The site on the target, a DUF4426 domain-containing protein from an unclassified Luteimonas, posed a problem of mixed chemistry. Valines, methionine and tyrosines lay among arginines and acidic residues, so a 63-residue minibinder had to cover nonpolar surface without stranding nearby charges. All structures and binding effects described here, however plausible, were computed rather than measured.

Target sequence: MTEHTIAPRRRSALFGLALVVTLAACGNGPAPSPPPNAVEPPAELRDGDRVLRASLVPAGVVGAAMARTYGIDREAAGMVLVISLRAGPDEASLPARVEARASDLLGRGQPIALREVRSDGYIDYVGTLRVKPPETLSFDINVEAAGAAPMTLRFSRDILP

Starting binder, the first baseline: EKVISLFDYLKLLAKLQEKGAYYYEFDDDDGTYFIYYDGDYIIWFMFFQERGKIFLVEKKEKR

Backbone model:
């Protein structure tokens, strides 16, 4: 563990890690605990060295600390949409104009408001939407980076109770 | 230790779910460990937030 950026909590984190390893090693530890909700792998579209990806997850999956970091109201949001455009072997983030739209099975759609969030060279586009499970939604993600051809990622998700 | 994005975190969560990883939250939900076994090894990932960043520490240790 590199310690230069987390000094005030470094001892607590190291102790917590040692405690968790000890409990797991006993074999009589707590029952397996999956993440609070099922998480699907991201949808993906590749075009040359560019990769457009989108993840749709229940808001509860994000965790309180990360929701605060990304300005996500876990109590108001049903689902969180996270979009990433990256390029090259190092998967460097590319800034882009990103628009997202969700449609139900009747073709009734609405735009999803997105925020650009930058951290340590990464760029994510984050939005929320309310859903009433069970629900099937189709997503159209349109991305335009400077000097590059537009990309459109389309995918569907079944949102279950 | 490295800084990751929310997208990277969610992508890793999907993989950890497939592994059936155990998890443990700490520091009033500021951080989470995920642990799973891979043969003779214990694999874990620690995610925590500090100063507006998401940090990842991963380790592989022999059982």

## Mutant 1

The edits were Leu6 to Tyr and Tyr33 to Thr. Leu6 had nestled against target Tyr70, Val82 and Val126, and Tyr33 against target Leu17 and Val20. The pair amounted to a large loss in predicted binding and was dropped. The binder shifted, Tyr6 lost Val82 and its backbone hydrogen bond to Tyr70, and Thr33 only grazed Val20. The larger ring at position 6 may have fitted poorly.

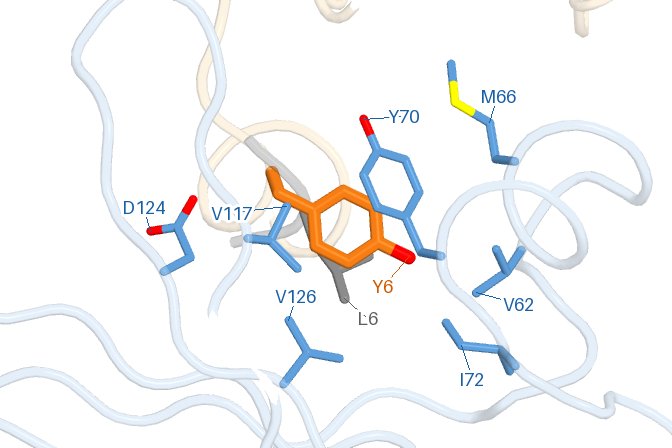
Leu6 to Tyr near target Tyr70, Asp124 and Val126, with the old side chain gray, the new one orange and target residues blue. Only one of the repeated predictions is pictured each time, with dashes for its possible hydrogen bonds; some don't hold up in repeat predictions, and the text doesn't count them.

## Mutant 2

This mutant combined Phe7 to Ala, Ala21 to Pro and Tyr22 to Leu. Phe7 had contacted target Pro42, Arg53, Val82 and Ser84, while Ala21 brushed target Ser33 and Tyr22 met target Pro32. Scoring suggested essentially unchanged binding, so the baseline stood. Pro21 and Leu22 made little contact, and Ala7 kept only its backbone hydrogen bond to target Asp124. The ring appeared dispensable, although new contacts in the shifted pose may have compensated.

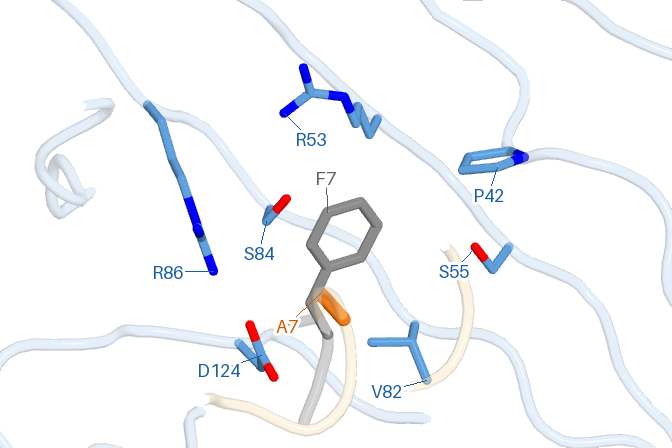
Phe7 to Ala near target Pro42, Arg53, Val82 and Ser84.

## Mutant 3

Ile4 to Phe accompanied Asp27 to Trp. Ile4 had skimmed target Tyr122, and Asp27 had no stable partner. With these edits, predicted binding went down, and neither was kept. Phe4 remained peripheral, while Trp27 reached target Ala7 and Pro8. The binder moved and lost the backbone hydrogen bond from its Val3 to Tyr122, which may have outweighed the added packing.

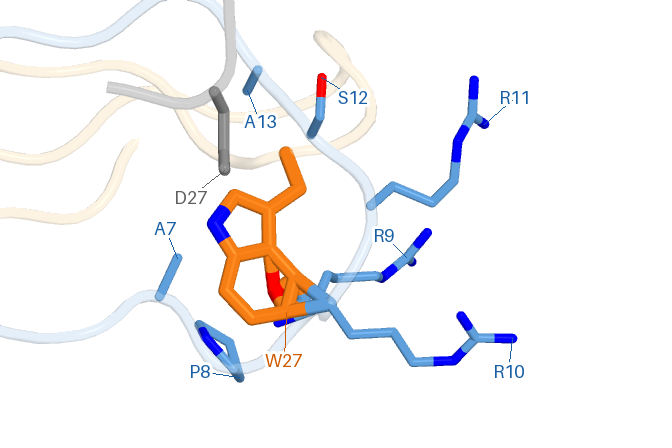
Asp27 to Trp near target Ala7 and Pro8.

## Mutant 4

The edits were Tyr9 to Val and Tyr33 to Phe, at positions touching target Met66 and target Leu17 and Val20, respectively. The pair proved roughly neutral for modelled binding and was not adopted. Val9 still reached Met66, whereas Phe33 had no lasting contact. Neither tyrosine seemed essential in this pose.

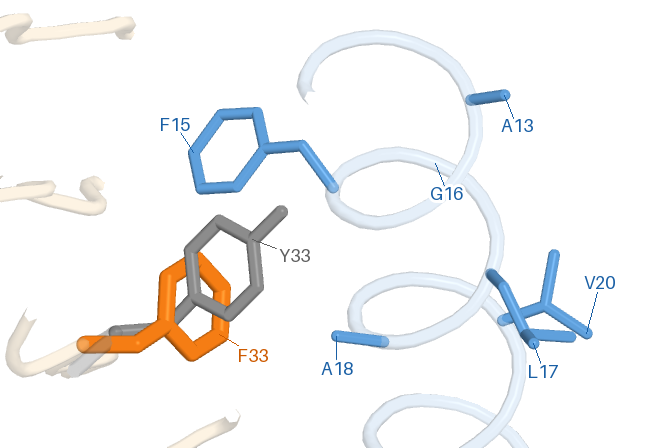
Tyr33 to Phe near target Leu17 and Val20.

## Mutant 5

Asp8 to Ala and Leu10 to Gln came with Ile35 to Val. Asp8 had formed a salt bridge with target Arg86, Leu10 had rested on target Ser55, Val57 and Val82, and Ile35 was marginal. The calculation suggested far poorer binding, and the mutant was discarded. No reliable complex emerged. Removing a charge pair and placing an amide against valines were both plausible causes.

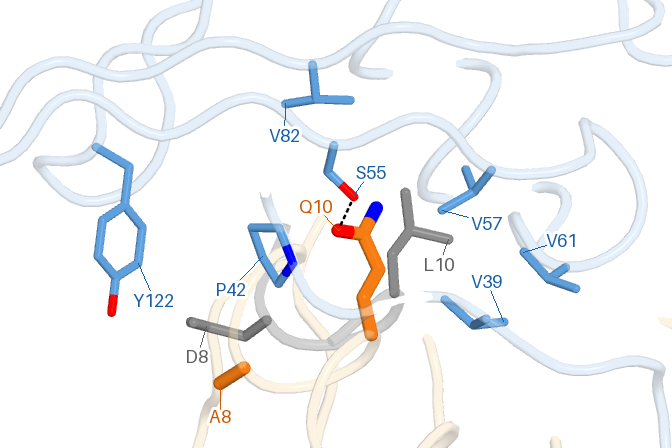
Leu10 to Gln and Asp8 to Ala, with target Ser55, Val57, Val82 and Tyr122.

## Mutant 6

This mutant carried Asp8 to Asn, Lys53 to Ser and Ile54 to Met. Asp8 and Lys53 had paired with target Arg86 and Asp120, respectively, and Ile54 had covered target Met66 and Tyr70. Once these edits were made, predicted binding fell sharply, so the baseline held. The binder could not be placed with confidence. Neutralizing both charged partners may have been responsible, though the methionine could not be excluded.

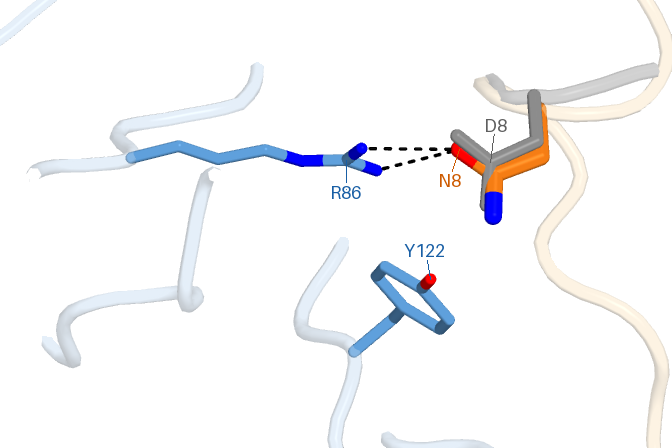
Asp8 to Asn near target Arg86 and Tyr122.

## Mutant 7

The edits were Ser5 to Gln, Asp27 to Glu and Gly52 to Ser. Ser5 had hydrogen-bonded to target Arg86 beside Tyr122, Asp27 lacked a partner, and Gly52 grazed target Thr69 and Ser119. The set represented a large predicted loss and was rejected. No dependable pose was obtained. Glutamine may have been too long for the serine's place, or the loop may have needed its flexible glycine.

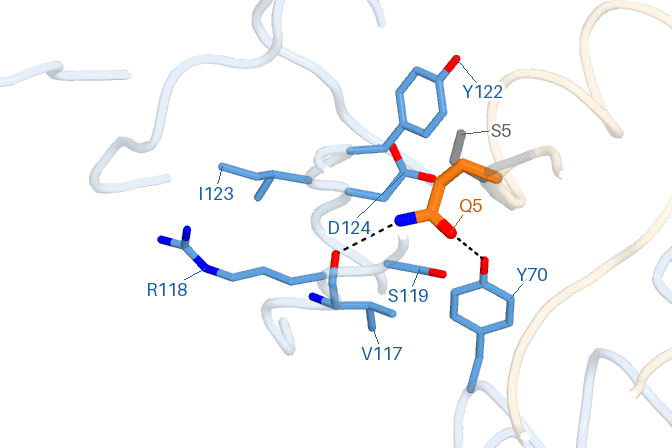
Ser5 to Gln near target Tyr122 and Asp124.

## Mutant 8

Ala21 to Pro was paired with Tyr24 to Gln. Ala21 had brushed target Ser33, and Tyr24 had leaned on target Val20. Scoring pointed to better binding, and this mutant became the baseline. Neither new residue held a contact, but the binder settled differently: its Leu6 gained target Val62 and Met66, and its Tyr9 hydrogen-bonded to the backbone of target Val61. The benefit was therefore probably indirect.

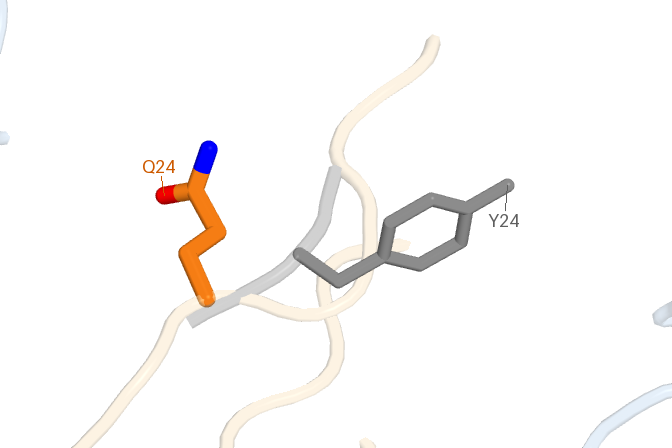
Tyr24 to Gln, with the old binder laid onto the new pose and no target residue close enough to draw.

## Mutant 9

This mutant combined Leu10 to Met, Asp27 to Asn and Asp30 to Phe. Leu10 had contacted target Val57 and Val82, and Asp30 was peripheral. In the new baseline, Asp27 lay against target Gly63, hydrogen-bonded to the Ala64 backbone and formed a salt bridge with Arg74. With these edits, expected binding declined, and none was retained. Met10 traded Val57 for target Val62, and Phe30 met target Arg9. Asn27 kept the hydrogen bond but lost the salt bridge, a likely contributor.

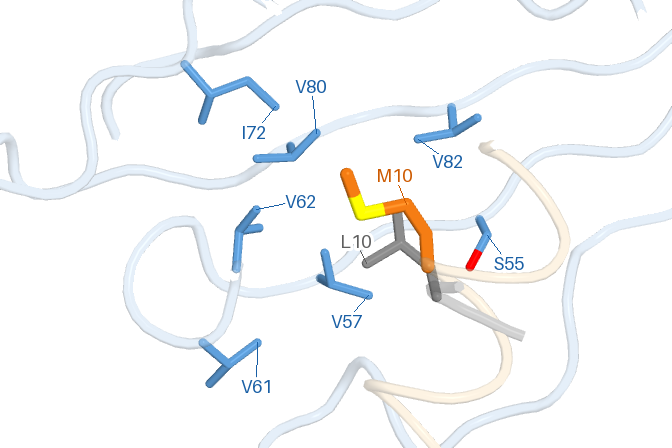
Leu10 to Met near target Val57, Val62 and Val82.

## Mutant 10

The edits were Leu10 to Phe, Ala14 to Asn and Arg51 to Ser. Leu10 had sat on target Val57 and Val82 and Ala14 on target Val39, while Arg51 had no steady partner. The result was a loss in modelled binding, leaving the baseline in place. Phe10 additionally reached target Val62 and Val80, Asn14 hydrogen-bonded to target Ser55, and Ser51 made little contact. Binder Leu6, however, lost Val62 and Val82, suggesting that the ring displaced its neighbour.

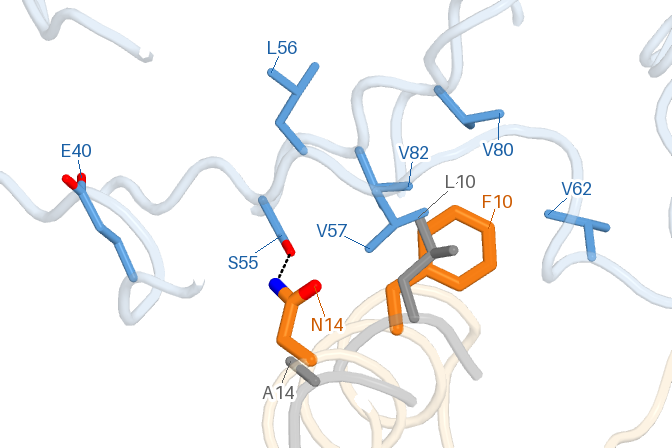
Leu10 to Phe and Ala14 to Asn near target Ser55, Val57, Val62, Val80 and Val82.

## Mutant 11

Glu1 to Arg came with Leu10 to Glu and Ile54 to Lys. Glu1 had been free, Leu10 had covered target Val57 and Val82, and Ile54 had touched target Ala65, Met66 and Thr69. The calculation indicated much poorer binding, and the edits were dropped. No credible pose was found, probably because charges now faced two largely nonpolar patches, where shedding water is costly.

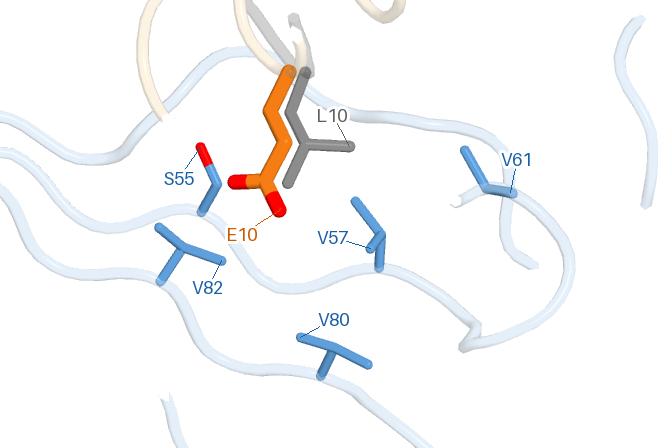
Leu10 to Glu near target Val57 and Val82, with the mutant laid onto the earlier design's pose.

## Mutant 12

This mutant carried Tyr22 to Leu, Asp30 to Glu and Thr32 to Asn. Tyr22 had no stable contact, Asp30 had skimmed target Ala13 and Ala65, and Thr32 had skimmed target Gly63 through Ala65. When these edits were made, predicted binding went up, and all were carried into the baseline. Leu22 only grazed target Pro35 and Pro36, Glu30 grazed Ala65, and Asn32 grazed Gly63. These faint contacts did not explain the gain.

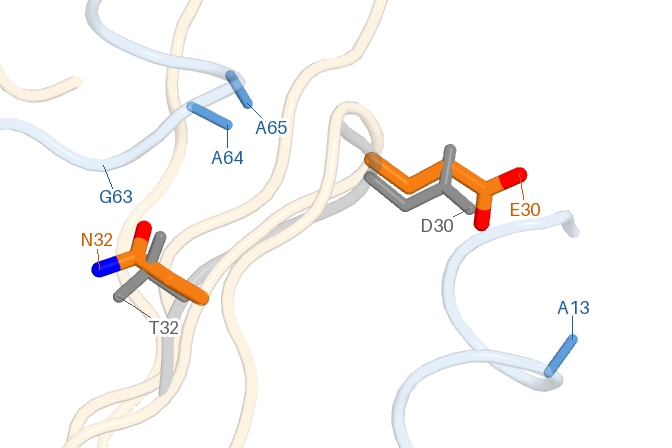
Asp30 to Glu and Thr32 to Asn near target Ala13, Gly63, Ala64 and Ala65.

## Mutant 13

The edits were Ser5 to Gly and Glu18 to Lys. Ser5 had engaged target Arg86 and Tyr122, while Glu18 brushed target Pro41. The pair was a loss for predicted binding and was not kept. Lys18 reached target Val39, but Gly5 lost the hydrogen bond to Arg86, and binder Leu6 slipped off target Val62 and Met66. Together with mutant 7, this suggested that position 5 suited a small hydroxyl side chain.

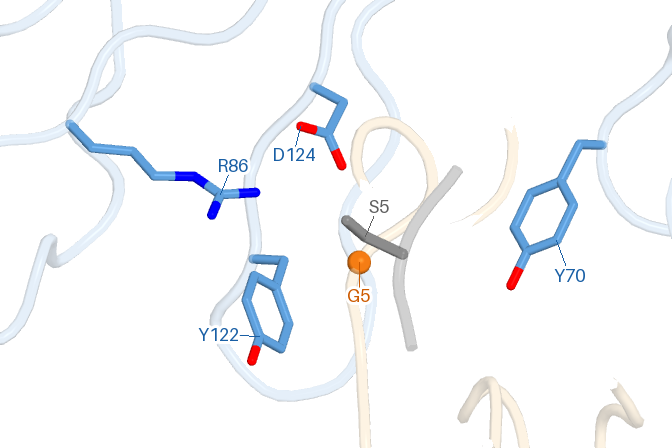
Ser5 to Gly near target Arg86, Tyr122 and Asp124.

## Mutant 14

Phe7 to Ser was combined with Phe48 to Tyr and Val57 to Glu. Phe7 had lain against target Pro42, Arg53, Val82 and Ser84, and the other two had no consistent contact. Scoring suggested better binding, making this the baseline. Ser7 hydrogen-bonded to target Arg86 and Asp124, Tyr48 met target Arg9, and Glu57 remained free. A hydroxyl may have served these charged neighbours better than a ring or the alanine of mutant 2, although its effect was not isolated.

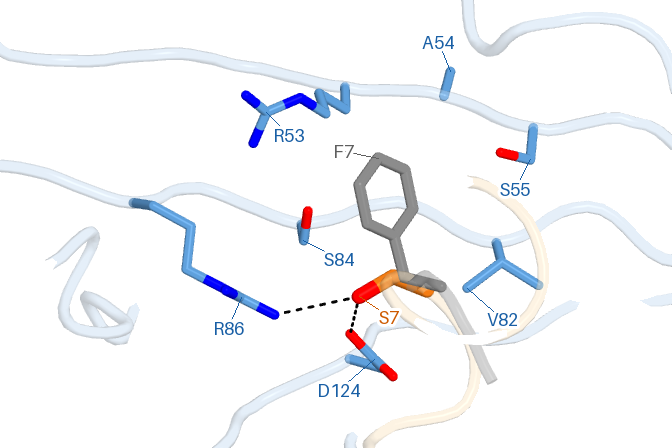
Phe7 to Ser near target Arg53, Ser84, Arg86 and Asp124.

## Mutant 15

The edits were Lys11 to Thr and Asp27 to Gln. Lys11 had contacted target Pro42 and the like-charged Arg53, and Asp27 had engaged target Gly63, Ala64 and Arg74. With this pair, modelled binding dropped steeply, and the baseline was retained. Thr11 kept only Pro42, Gln27 lost its partners, and the binder shifted. Any relief of charge repulsion was apparently outweighed by the lost contacts.

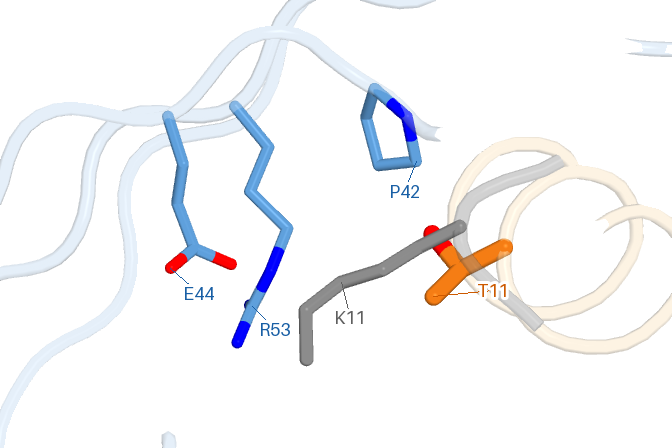
Lys11 to Thr near target Pro42, Glu44 and Arg53.

## Mutant 16

Leu13 to Met accompanied Asp27 to Lys. Leu13 had grazed target Val39 and Val61, and Asp27 had been paired with target Arg74. The combination was a large predicted loss and was discarded. Met13 packed more closely against both valines, but Lys27 made no lasting contact, and binder Leu6 again left target Val62 and Met66. The resemblance to mutant 15 implicated removal of the aspartate, here possibly compounded by repulsion from Arg74.

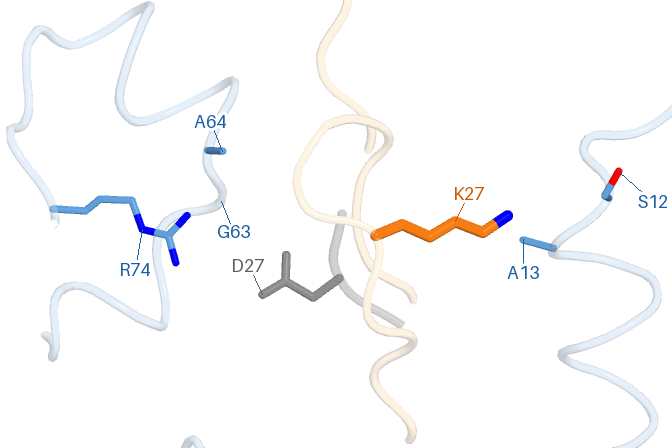
Asp27 to Lys near target Gly63, Ala64 and Arg74.

## Final design and preferences of the site

The best design was mutant 14, which had a confidently modelled interface and far better predicted binding than the start. It carried Phe7 to Ser, Ala21 to Pro, Tyr22 to Leu, Tyr24 to Gln, Asp30 to Glu, Thr32 to Asn, Phe48 to Tyr and Val57 to Glu.

Final sequence: EKVISLSDYLKLLAKLQEKGPLYQEFDDDEGNYFIYYDGDYIIWFMFYQERGKIFLEEKKEKR

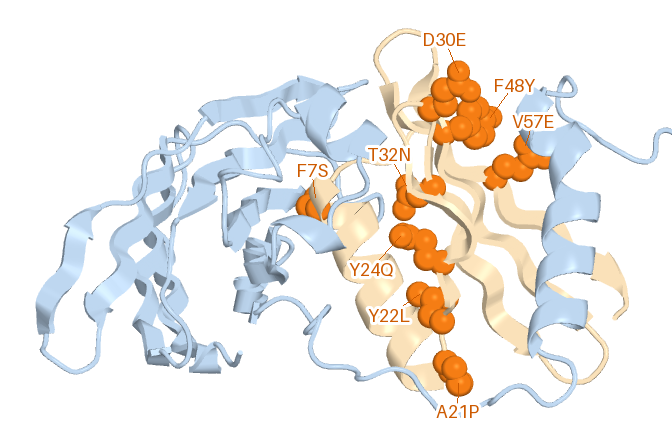
The final complex, with the target pale blue, the binder pale orange and side chains that differ from the start as orange spheres.

Because edits always came in groups, preferences at single positions remained inferences. The predictions favored a nonpolar core of binder Leu6 against target Val62, Met66, Tyr70 and Val82, Leu10 against target Val57 and Val82, and Ile54 against target Ala65, Met66 and Thr69. Beside it, they favored small polar residues, with binder Ser5, Ser7 and Asp8 addressing target Arg86, and Ser7 also bonding to target Asp124. Binder Asp27 supplied a short acidic partner for target Arg74, and Lys53 a basic one for target Asp120.

The predictions disfavored aromatic bulk at binder positions 6 and 10, polar or charged side chains at 10, a charge at 54, and replacement of Ser5, Asp8 or Asp27. Added contacts did not help when the Leu6 packing was disturbed.